The surface covered by this antibody ran across several strands of the bacterial heat shock protein HspQ, together with the loops and short helices beside them. The binder was an Fv, the paired variable domains of a heavy and a light chain, with residues numbered sequentially along each chain.

Target sequence: MQQSRAKFGIGQLVRHKLFHYRGVVVDADPVFQGSPEWYEQMAQSQPPKDRPWYHVLVDNADYQTYVAERNLDLDTSGEPINHPAVELLFDDLHEGVYRRQGSIN

Starting antibody: VH: QVQLVQSGAEVKKPGASVKVSCKASGYTNKFDQMNWVRQAPRQGLEWMGMIIRGVDYARYAQKFKDRVTMTRDTSTSTVYMELSSLRSEDTAVYYCARKESDKFFDTPLKYWGQGTLVTVSS VL: DIVMTQTPLSLSVTPGQPASISCRSSESLLSKIEQVFLYWYLHKPGQPPQLLIYLAFLRLSGVPDRFSGSGSGTDFTLKISRVEAEDVGVYYCMQHYQGQNTFGGGTKVEIK

This is the structural model for those sequences.
């Protein structure tokens, strides 16, 4: 069995390679955790299931996406993510990475 | 086990305002996006707007933006919808509905309150 | 603004027979991400609306497998493979687009 280490961490800015939207990672699964029905209907590019998948808050939106590692690049813009959940989950953005809230408690 | 309990029926005169409450019980979190939807007699469902309880974030449907205000009381897990300058056509059942975001996908309007009848008559 | 158009307005079905409801959006719902923000609800008299299908295709847990969603672009369909008495009510499609939710006009399903 071969599992890659996750390429992106929680709070990192990312960009979708196919749809070109930006976002911030809020969680990661070491392998695909969705249902077979979800994969058949939603994962049009048929990315590997045996690599990391990420939960991403989408810039200028109020929803999130579930994205295979193959479909993400690091976003190097350093620009904030405009999403209402960012204020709930993160503090400041520093050098392209958001710091998680609640590190004191 | 999320439950949404709304305030009781109201009778109002044209020109008045009404404020309907929606209290969440069971498991809730700061990401709770609460929506308001109404249905007038013999008409379809009509989305009015939404608010997020954990932050100052609200969006309103264009039709209602000048008359509706949605607010929250985080200490009681309650949201409010206030509709002003009431007309007879505002007679409807008003629902609150909560988005589900605690999975890897979003399901808007998944949990619904029981509805609140607001009657506007002279 | 996106307009959601449902057809038919009403549908009278013999028990055990299939039903099909169409929903058309004025703009494509596939333009920006892998997900299609299209949803199907059932509103029975005296009850709040209930979610059946999310993301155009996916059945909510506890919803019978006789319900299925399909479509792409501007055209979406809800199918009931065998209509039962408990399926009576008004069906709505709904879309989410740029922070707005929009319902279709509804399709009343009744047993003949």
């Amino acid at each position: 069995m071969q599992q890659s280490r996750a390429k992106f961490g929680i709070g990192q800015l990312v960009r979708h390679k196919l749809f070109h939207y930006r976002g911030v990672v809020v969680d990661a699964d070491p392998v695909f955790q969705g249902s077979p029905e979800w994969y058949e209907q939603m994962a049009q590019s048929q990315p590997p299931k045996d690599r990391p998948w990420y939960h991403v808050l989408v810039d200028n939106a109020d929803y999130q996406t579930y994205v295979a590692e193959r479909n993400l690049d690091l976003d190097t813009s350093g620009e904030p993510i405009n999403h209402p959940a960012v204020e709930l989950l993160f503090d400041d953005l520093h050098e392209g990475v958001y710091r998680r809230q609640g590190s004191i408690n | 086990q999320v439950q949404l309990v709304q305030s009781g029926a109201e009778v109002k005169k044209p020109g008045a305002s009404v404020k309907v409450s929606c209290k969440a019980s069971g498991y809730t979190n700061k990401f709770d996006q609460m929506n308001w939807v109404r249905q007038a007699p013999r008409q379809g469902l009509e989305w009015m707007g939404m608010i997020i309880r954990g932050v100052d974030y609200a969006r309103y449907a264009q039709k209602f933006k000048d008359r509706v205000t949605m607010t929250r009381d985080t200490s009681t897990s309650t949201v409010y919808m206030e509709l002003s300058s009431l007309r007879s056509e505002d007679t409807a059942v008003y629902y609150c509905a909560r988005k589900e975001s605690d999975k890897f996908f979003d399901t808007p309007l998944k949990y619904w309150g029981q509805g609140t009848l607001v009657t506007v008559s002279s | 603004d996106i307009v959601m158009t449902q057809t038919p307005l009403s549908l009278s079905v013999t028990p055990g027979q299939p039903a099909s409801i169409s929903c058309r959006s004025s703009e494509s719902l596939l333009s920006k991400i892998e997900q299609v923000f299209l949803y199907w609800y059932l509103h029975k008299p005296g009850q709040p609306p209930q979610l059946l299908i999310y993301l155009a295709f996916l059945r909510l847990s506890g919803v019978p497998d006789r319900f299925s969603g399909s479509g792409s672009g501007t055209d979406f369909t809800l199918k009931i493979s065998r209509v039962e008495a408990e399926d009576v009510g008004v069906y709505y499609c709904m879309q989410h687009y740029q922070g707005q939710n929009t319902f279709g006009g509804g399709t009343k399903v009744e047993i003949k």

Each design was made from, and compared with, the best one so far, called the reference. All structures and effects were computed rather than measured, by modelling each complex and comparing the interfaces.

### Design 1

Heavy-chain I52N and D106S replaced an isoleucine lying against target Pro84 and an aspartate against target Tyr63. Computed binding went down. Asn52 only grazed the target, Ser106 made no consistent contact, and heavy-chain Lys99 lost its hydrogen bond to the backbone of target Asp62. Poorer packing at either site could have been responsible.

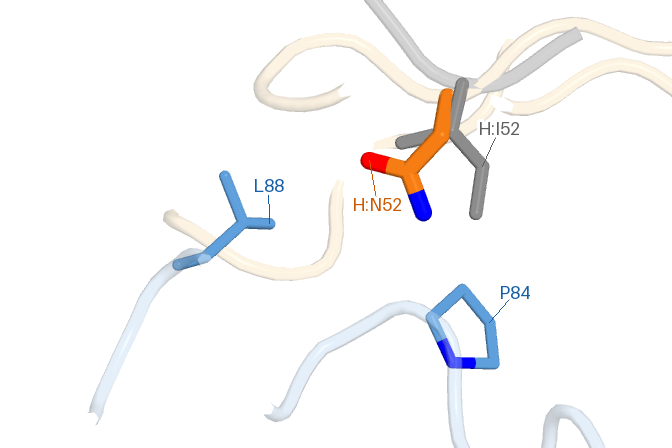
Heavy-chain I52N near target Pro84 and Leu88, with the old side chain gray, the new one orange and target residues blue. The close-ups each come from a single predicted structure, whose polar contacts are dashed; the discussion ignores those that don't recur across predictions.

### Design 2

Light-chain I33V and Q35K altered Ile33, which touched target Tyr21 and Tyr63, and Gln35, which touched target Thr65. Predicted binding was essentially unchanged, and neither edit was kept. In a shifted pose, Val33 also reached target Val58 and Thr65, and Lys35 hydrogen-bonded to the target backbone at Gln64. Heavy-chain Ile52 and Tyr57 left target Pro84, so gains and losses may have cancelled.

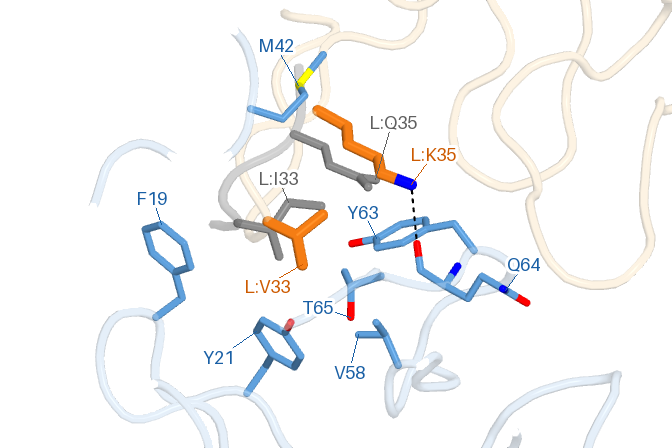
Light-chain I33V and Q35K near target Tyr21, Val58, Tyr63, Gln64 and Thr65.

### Design 3

Heavy-chain Y57V and K103Q changed a tyrosine resting on target Pro84 and a lysine that brushed target Gln64. The result was a large predicted loss. The antibody could not be placed reliably, leaving no contacts to interpret. Removing the ring from the proline was a plausible cause, but so was removing the charge.

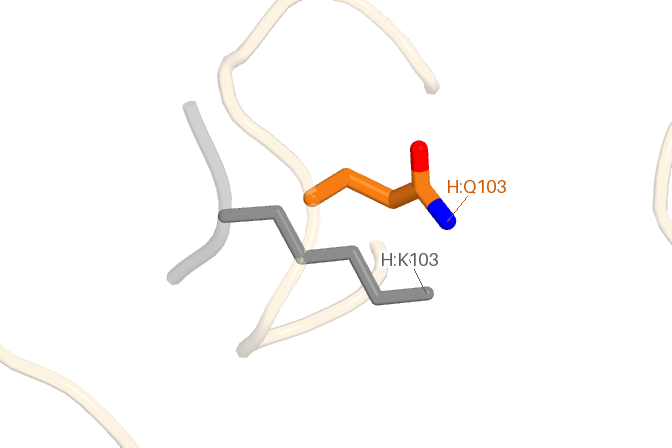
Heavy-chain K103Q, with no target residue close enough to be drawn.

### Design 4

Heavy-chain K30L replaced a lysine in marginal contact with target Leu88. Computed binding stayed level, and the reference was retained. Leu30 settled against Leu88, but this nonpolar contact apparently added little.

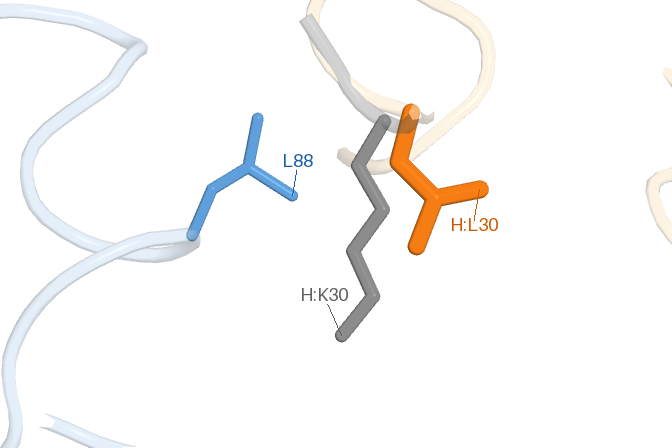
Heavy-chain K30L beside target Leu88.

### Design 5

Heavy-chain S101F changed a serine in CDR-H3 that scarcely reached target Gln64. This design was predicted to bind better and became the reference. Phe101 lay against target Leu57 and Gln64, probably filling space that serine had left open. The heavy-chain Asp102 backbone gained a hydrogen bond to target Gln64, and heavy-chain Lys103 a salt bridge to target Asp27, although heavy-chain Lys99 lost its bond to target Asp62.

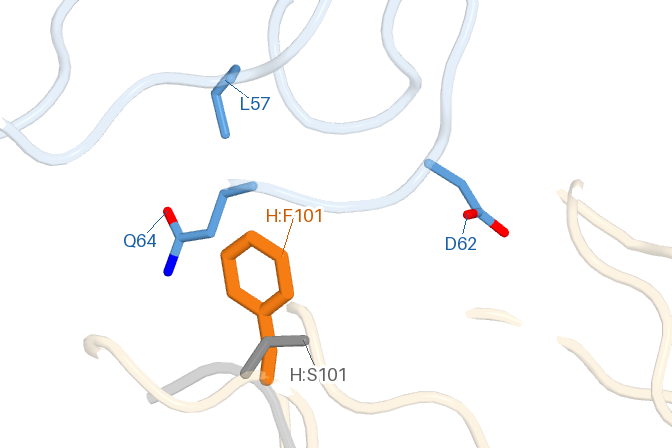
Heavy-chain S101F with target Leu57, Asp62 and Gln64.

### Design 6

Light-chain Q35K was made alone, at a glutamine now only skimming target Trp38, Met42 and Thr65. The edit was computed to be unfavorable. Lys35 again bonded to the backbone of target Gln64, which perhaps did not repay the cost of drawing a charge out of water.

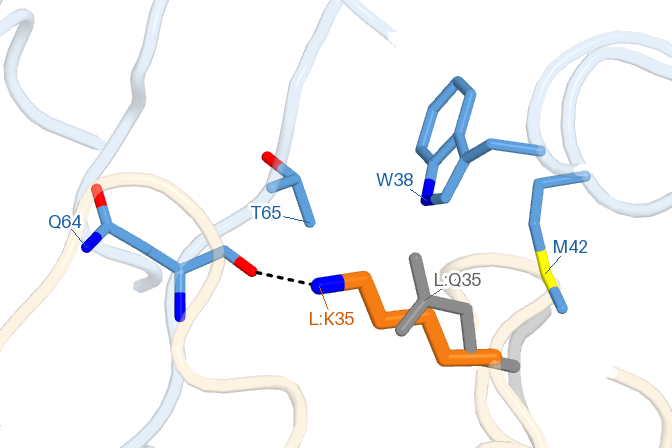
Light-chain Q35K among target Trp38, Met42, Gln64 and Thr65.

### Design 7

Heavy-chain Y57F, at the contact with target Pro84, was combined with light-chain F57P, at the contact with target Gln41. Together they gave a predicted loss. Both new residues kept those partners, so the contacts did not explain it. The missing hydroxyl, the missing light-chain aromatic ring or proline's backbone constraint could each have contributed.

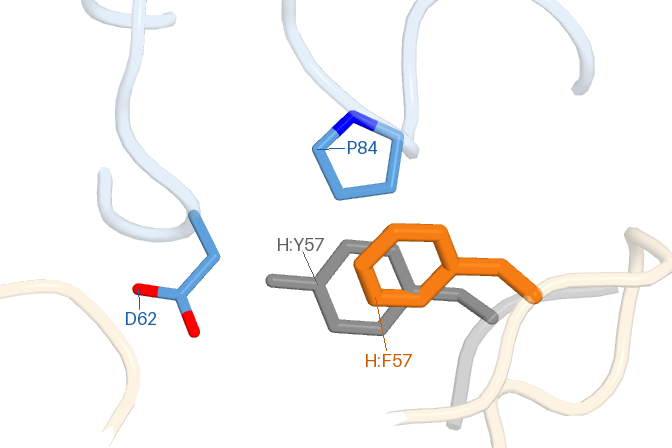
Heavy-chain Y57F with target Asp62 and Pro84.

### Design 8

Light-chain K32P replaced a lysine hydrogen-bonded to the backbone of target Asp59. The edit was computed to be neutral and was not kept. Pro32 made only glancing contact with target Phe19, Tyr21 and Tyr63, suggesting that the lost bond had been worth little.

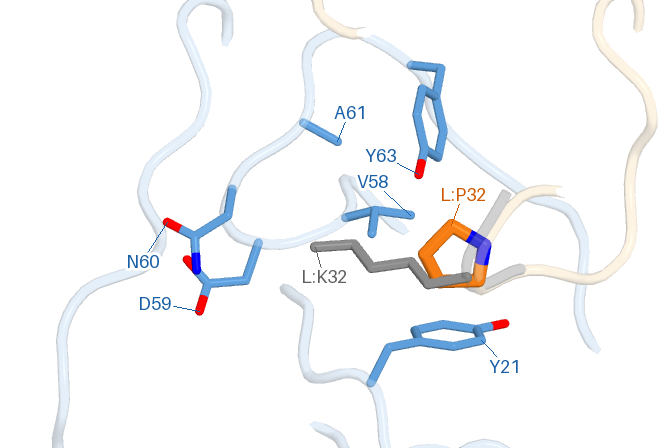
Light-chain K32P near target Tyr21, Asp59, Asn60 and Tyr63.

### Design 9

Light-chain Q35E and L58N changed the glutamine loosely touching target Trp38, Met42 and Thr65, and a leucine seated on target Glu37 and Met42. Computed binding went down sharply, and no dependable pose emerged. Either a new negative charge facing an acidic target or the loss of nonpolar cover on the helix might have accounted for this.

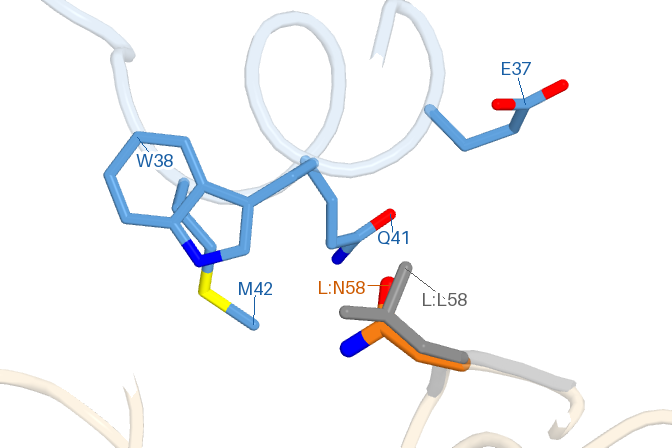
Light-chain L58N, laid onto the earlier design's pose, with target Glu37, Trp38, Gln41 and Met42.

### Design 10

Light-chain F57N exchanged the ring lying on target Gln41 for a small amide. The design was predicted to bind worse. Asn57 held no lasting contact, and light-chain Leu55 left target Met42. CDR-H3 gained contacts with target Trp38 and Met42 but lost backbone hydrogen bonds to target His55 and Gln64. The ring may therefore have helped to position the wider interface.

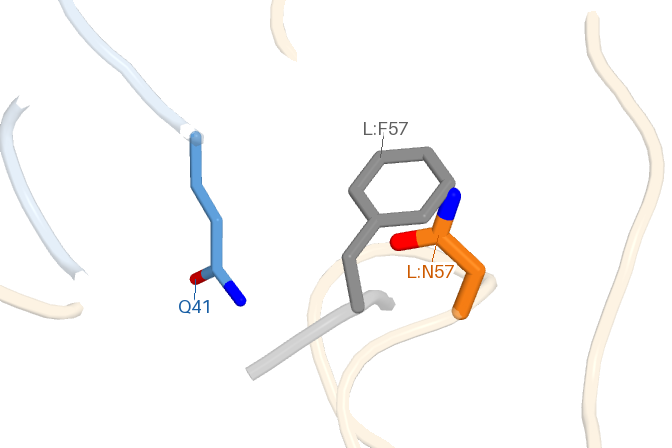
Light-chain F57N beside target Gln41.

### Design 11

Light-chain F57S replaced the same phenylalanine on target Gln41. Computed binding went down, even though Ser57 hydrogen-bonded to that glutamine. A broad aromatic face seemed to suit this site better than a small polar group, consistent with the asparagine and proline designs.

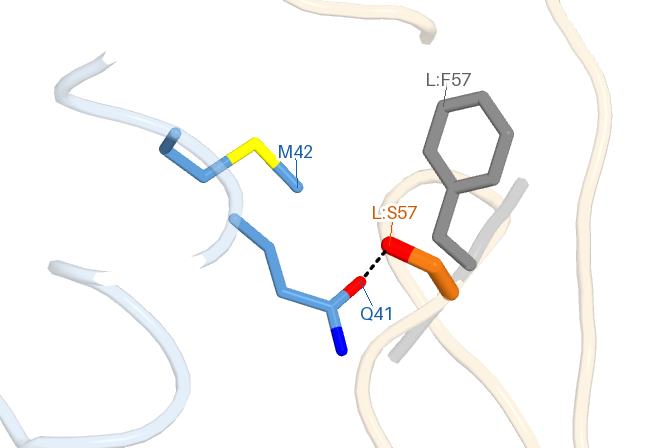
Light-chain F57S with target Gln41 and Met42.

### Design 12

Heavy-chain F104Y altered a ring touching target Gln33, Gly34, His55 and Tyr66, while light-chain E34G removed a side chain lying against target Phe19. The pair produced a predicted gain, and both edits were carried forward. Tyr104 kept those partners except Gly34, and the new glycine hardly reached Phe19. The contacts did not explain the gain, which might have come from the hydroxyl's polar surroundings, one less negative charge or a freer loop.

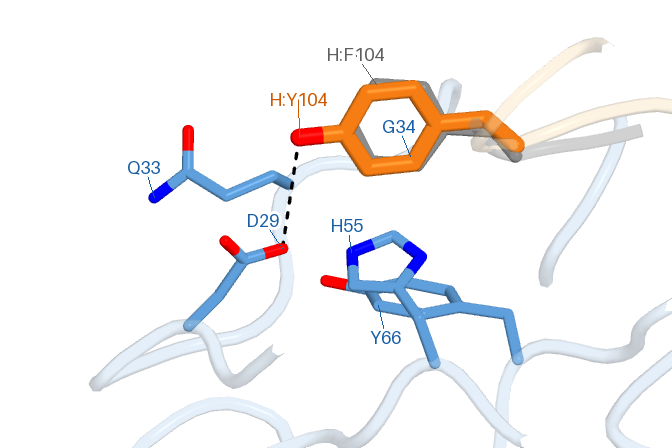
Heavy-chain F104Y among target Asp29, Gln33, Gly34, His55 and Tyr66.

### Design 13

Heavy-chain F31L changed a phenylalanine in contact with target Ala85 and Leu88. Computed binding went up, making this the new reference. Leu31 kept both partners, while heavy-chain Phe105 lost contact with target Trp38. The smaller side chain may have fitted more easily, although the contacts gave no clear reason.

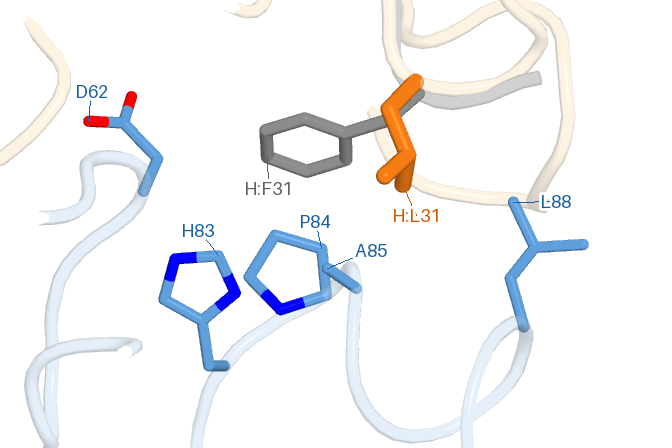
Heavy-chain F31L near target Pro84, Ala85 and Leu88.

### Design 14

Light-chain I33V and Q35Y replaced an isoleucine on target Tyr21, Val58 and Tyr63 and a glutamine now on target Met42. The combination was computed to be favorable and was adopted. Both new residues kept those contacts and reached target Thr65, and Tyr35 hydrogen-bonded to the backbone of target Tyr66. Heavy-chain Tyr104 gained target Asp29, while heavy-chain Gln33 lost a hydrogen bond to target Asp62. Tyrosine's ability to pack and bond at once may have helped, but neither edit was tested alone.

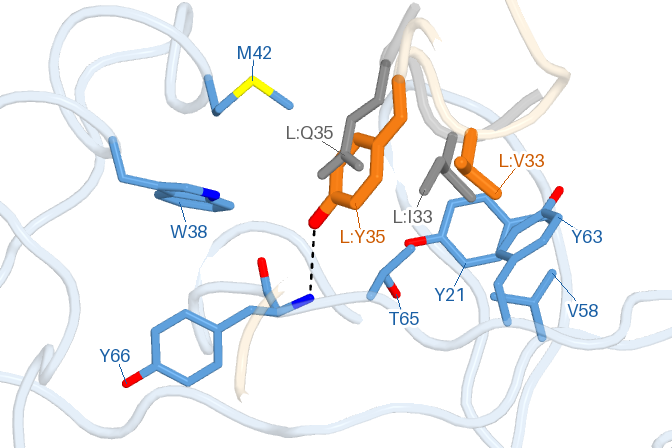
Light-chain I33V and Q35Y with target Tyr21, Met42, Val58, Tyr63, Thr65 and Tyr66.

### Design 15

Heavy-chain F105Y changed a ring that was again touching target Trp38, and light-chain V33S changed the valine among target Tyr21, Val58, Tyr63 and Thr65. A predicted loss followed. Tyr105 had no stable partner, and Ser33 hydrogen-bonded to Tyr63 but gave up Val58 and Thr65. Light-chain Lys32 and His96 also lost bonds to target Asn60 and Asp62, respectively. Added polarity probably disturbed nonpolar packing at one or both sites.

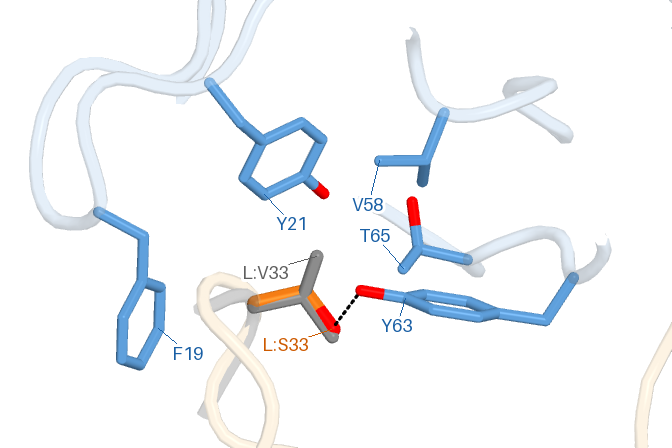
Light-chain V33S among target Phe19, Tyr21, Val58, Tyr63 and Thr65.

### Design 16

Light-chain Y35R replaced the tyrosine that covered target Met42 and Thr65 and bonded to the backbone of target Tyr66. This design was predicted to bind worse. Arg35 preserved the packing partners but bonded instead to the backbone of target Gln64, as lysine had. A neutral ring apparently suited the site better than a flexible cation.

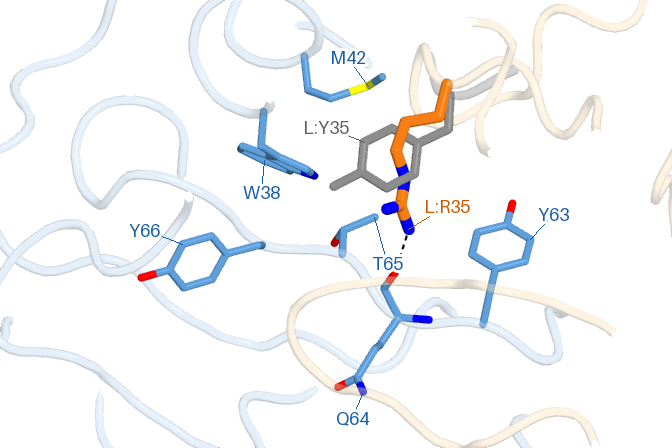
Light-chain Y35R near target Met42, Gln64, Thr65 and Tyr66.

### The resulting interface

Design 14 was the best overall and was predicted to bind far better than the starting antibody, with a confidently modelled interface. It carried heavy-chain F31L, S101F and F104Y and light-chain I33V, E34G and Q35Y.

Final antibody: VH: QVQLVQSGAEVKKPGASVKVSCKASGYTNKLDQMNWVRQAPRQGLEWMGMIIRGVDYARYAQKFKDRVTMTRDTSTSTVYMELSSLRSEDTAVYYCARKEFDKYFDTPLKYWGQGTLVTVSS VL: DIVMTQTPLSLSVTPGQPASISCRSSESLLSKVGYVFLYWYLHKPGQPPQLLIYLAFLRLSGVPDRFSGSGSGTDFTLKISRVEAEDVGVYYCMQHYQGQNTFGGGTKVEIK

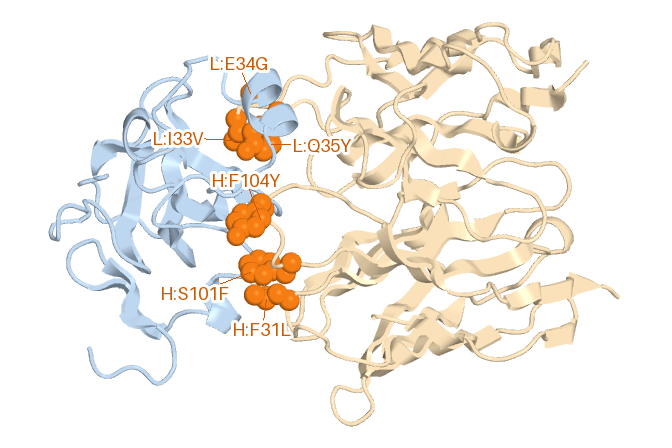
The whole final complex, with the target pale blue, the binder pale orange and side chains that differ from the start as orange spheres.

The predictions favored nonpolar and aromatic cover from both chains. On the heavy chain, this meant phenylalanine at 101 over target Leu57 and Gln64, and leucine at 31 against target Ala85, Leu88 and Leu89, each supported by a single edit. An aromatic residue at heavy-chain 104 covered target His55 and Tyr66, while heavy-chain Ile52 and Tyr57 held target Pro84. On the light chain, the predictions favored phenylalanine at 57 against target Gln41 and tyrosine at 35 against target Met42 and Thr65. Paired edits also pointed to branched nonpolar residues at light-chain 33, by target Tyr21 and Tyr63, and at light-chain 58, on the target helix. The changes to avoid were charges at light-chain 35 and small polar replacements for well-packed nonpolar side chains, since a new hydrogen bond repeatedly failed to raise computed binding.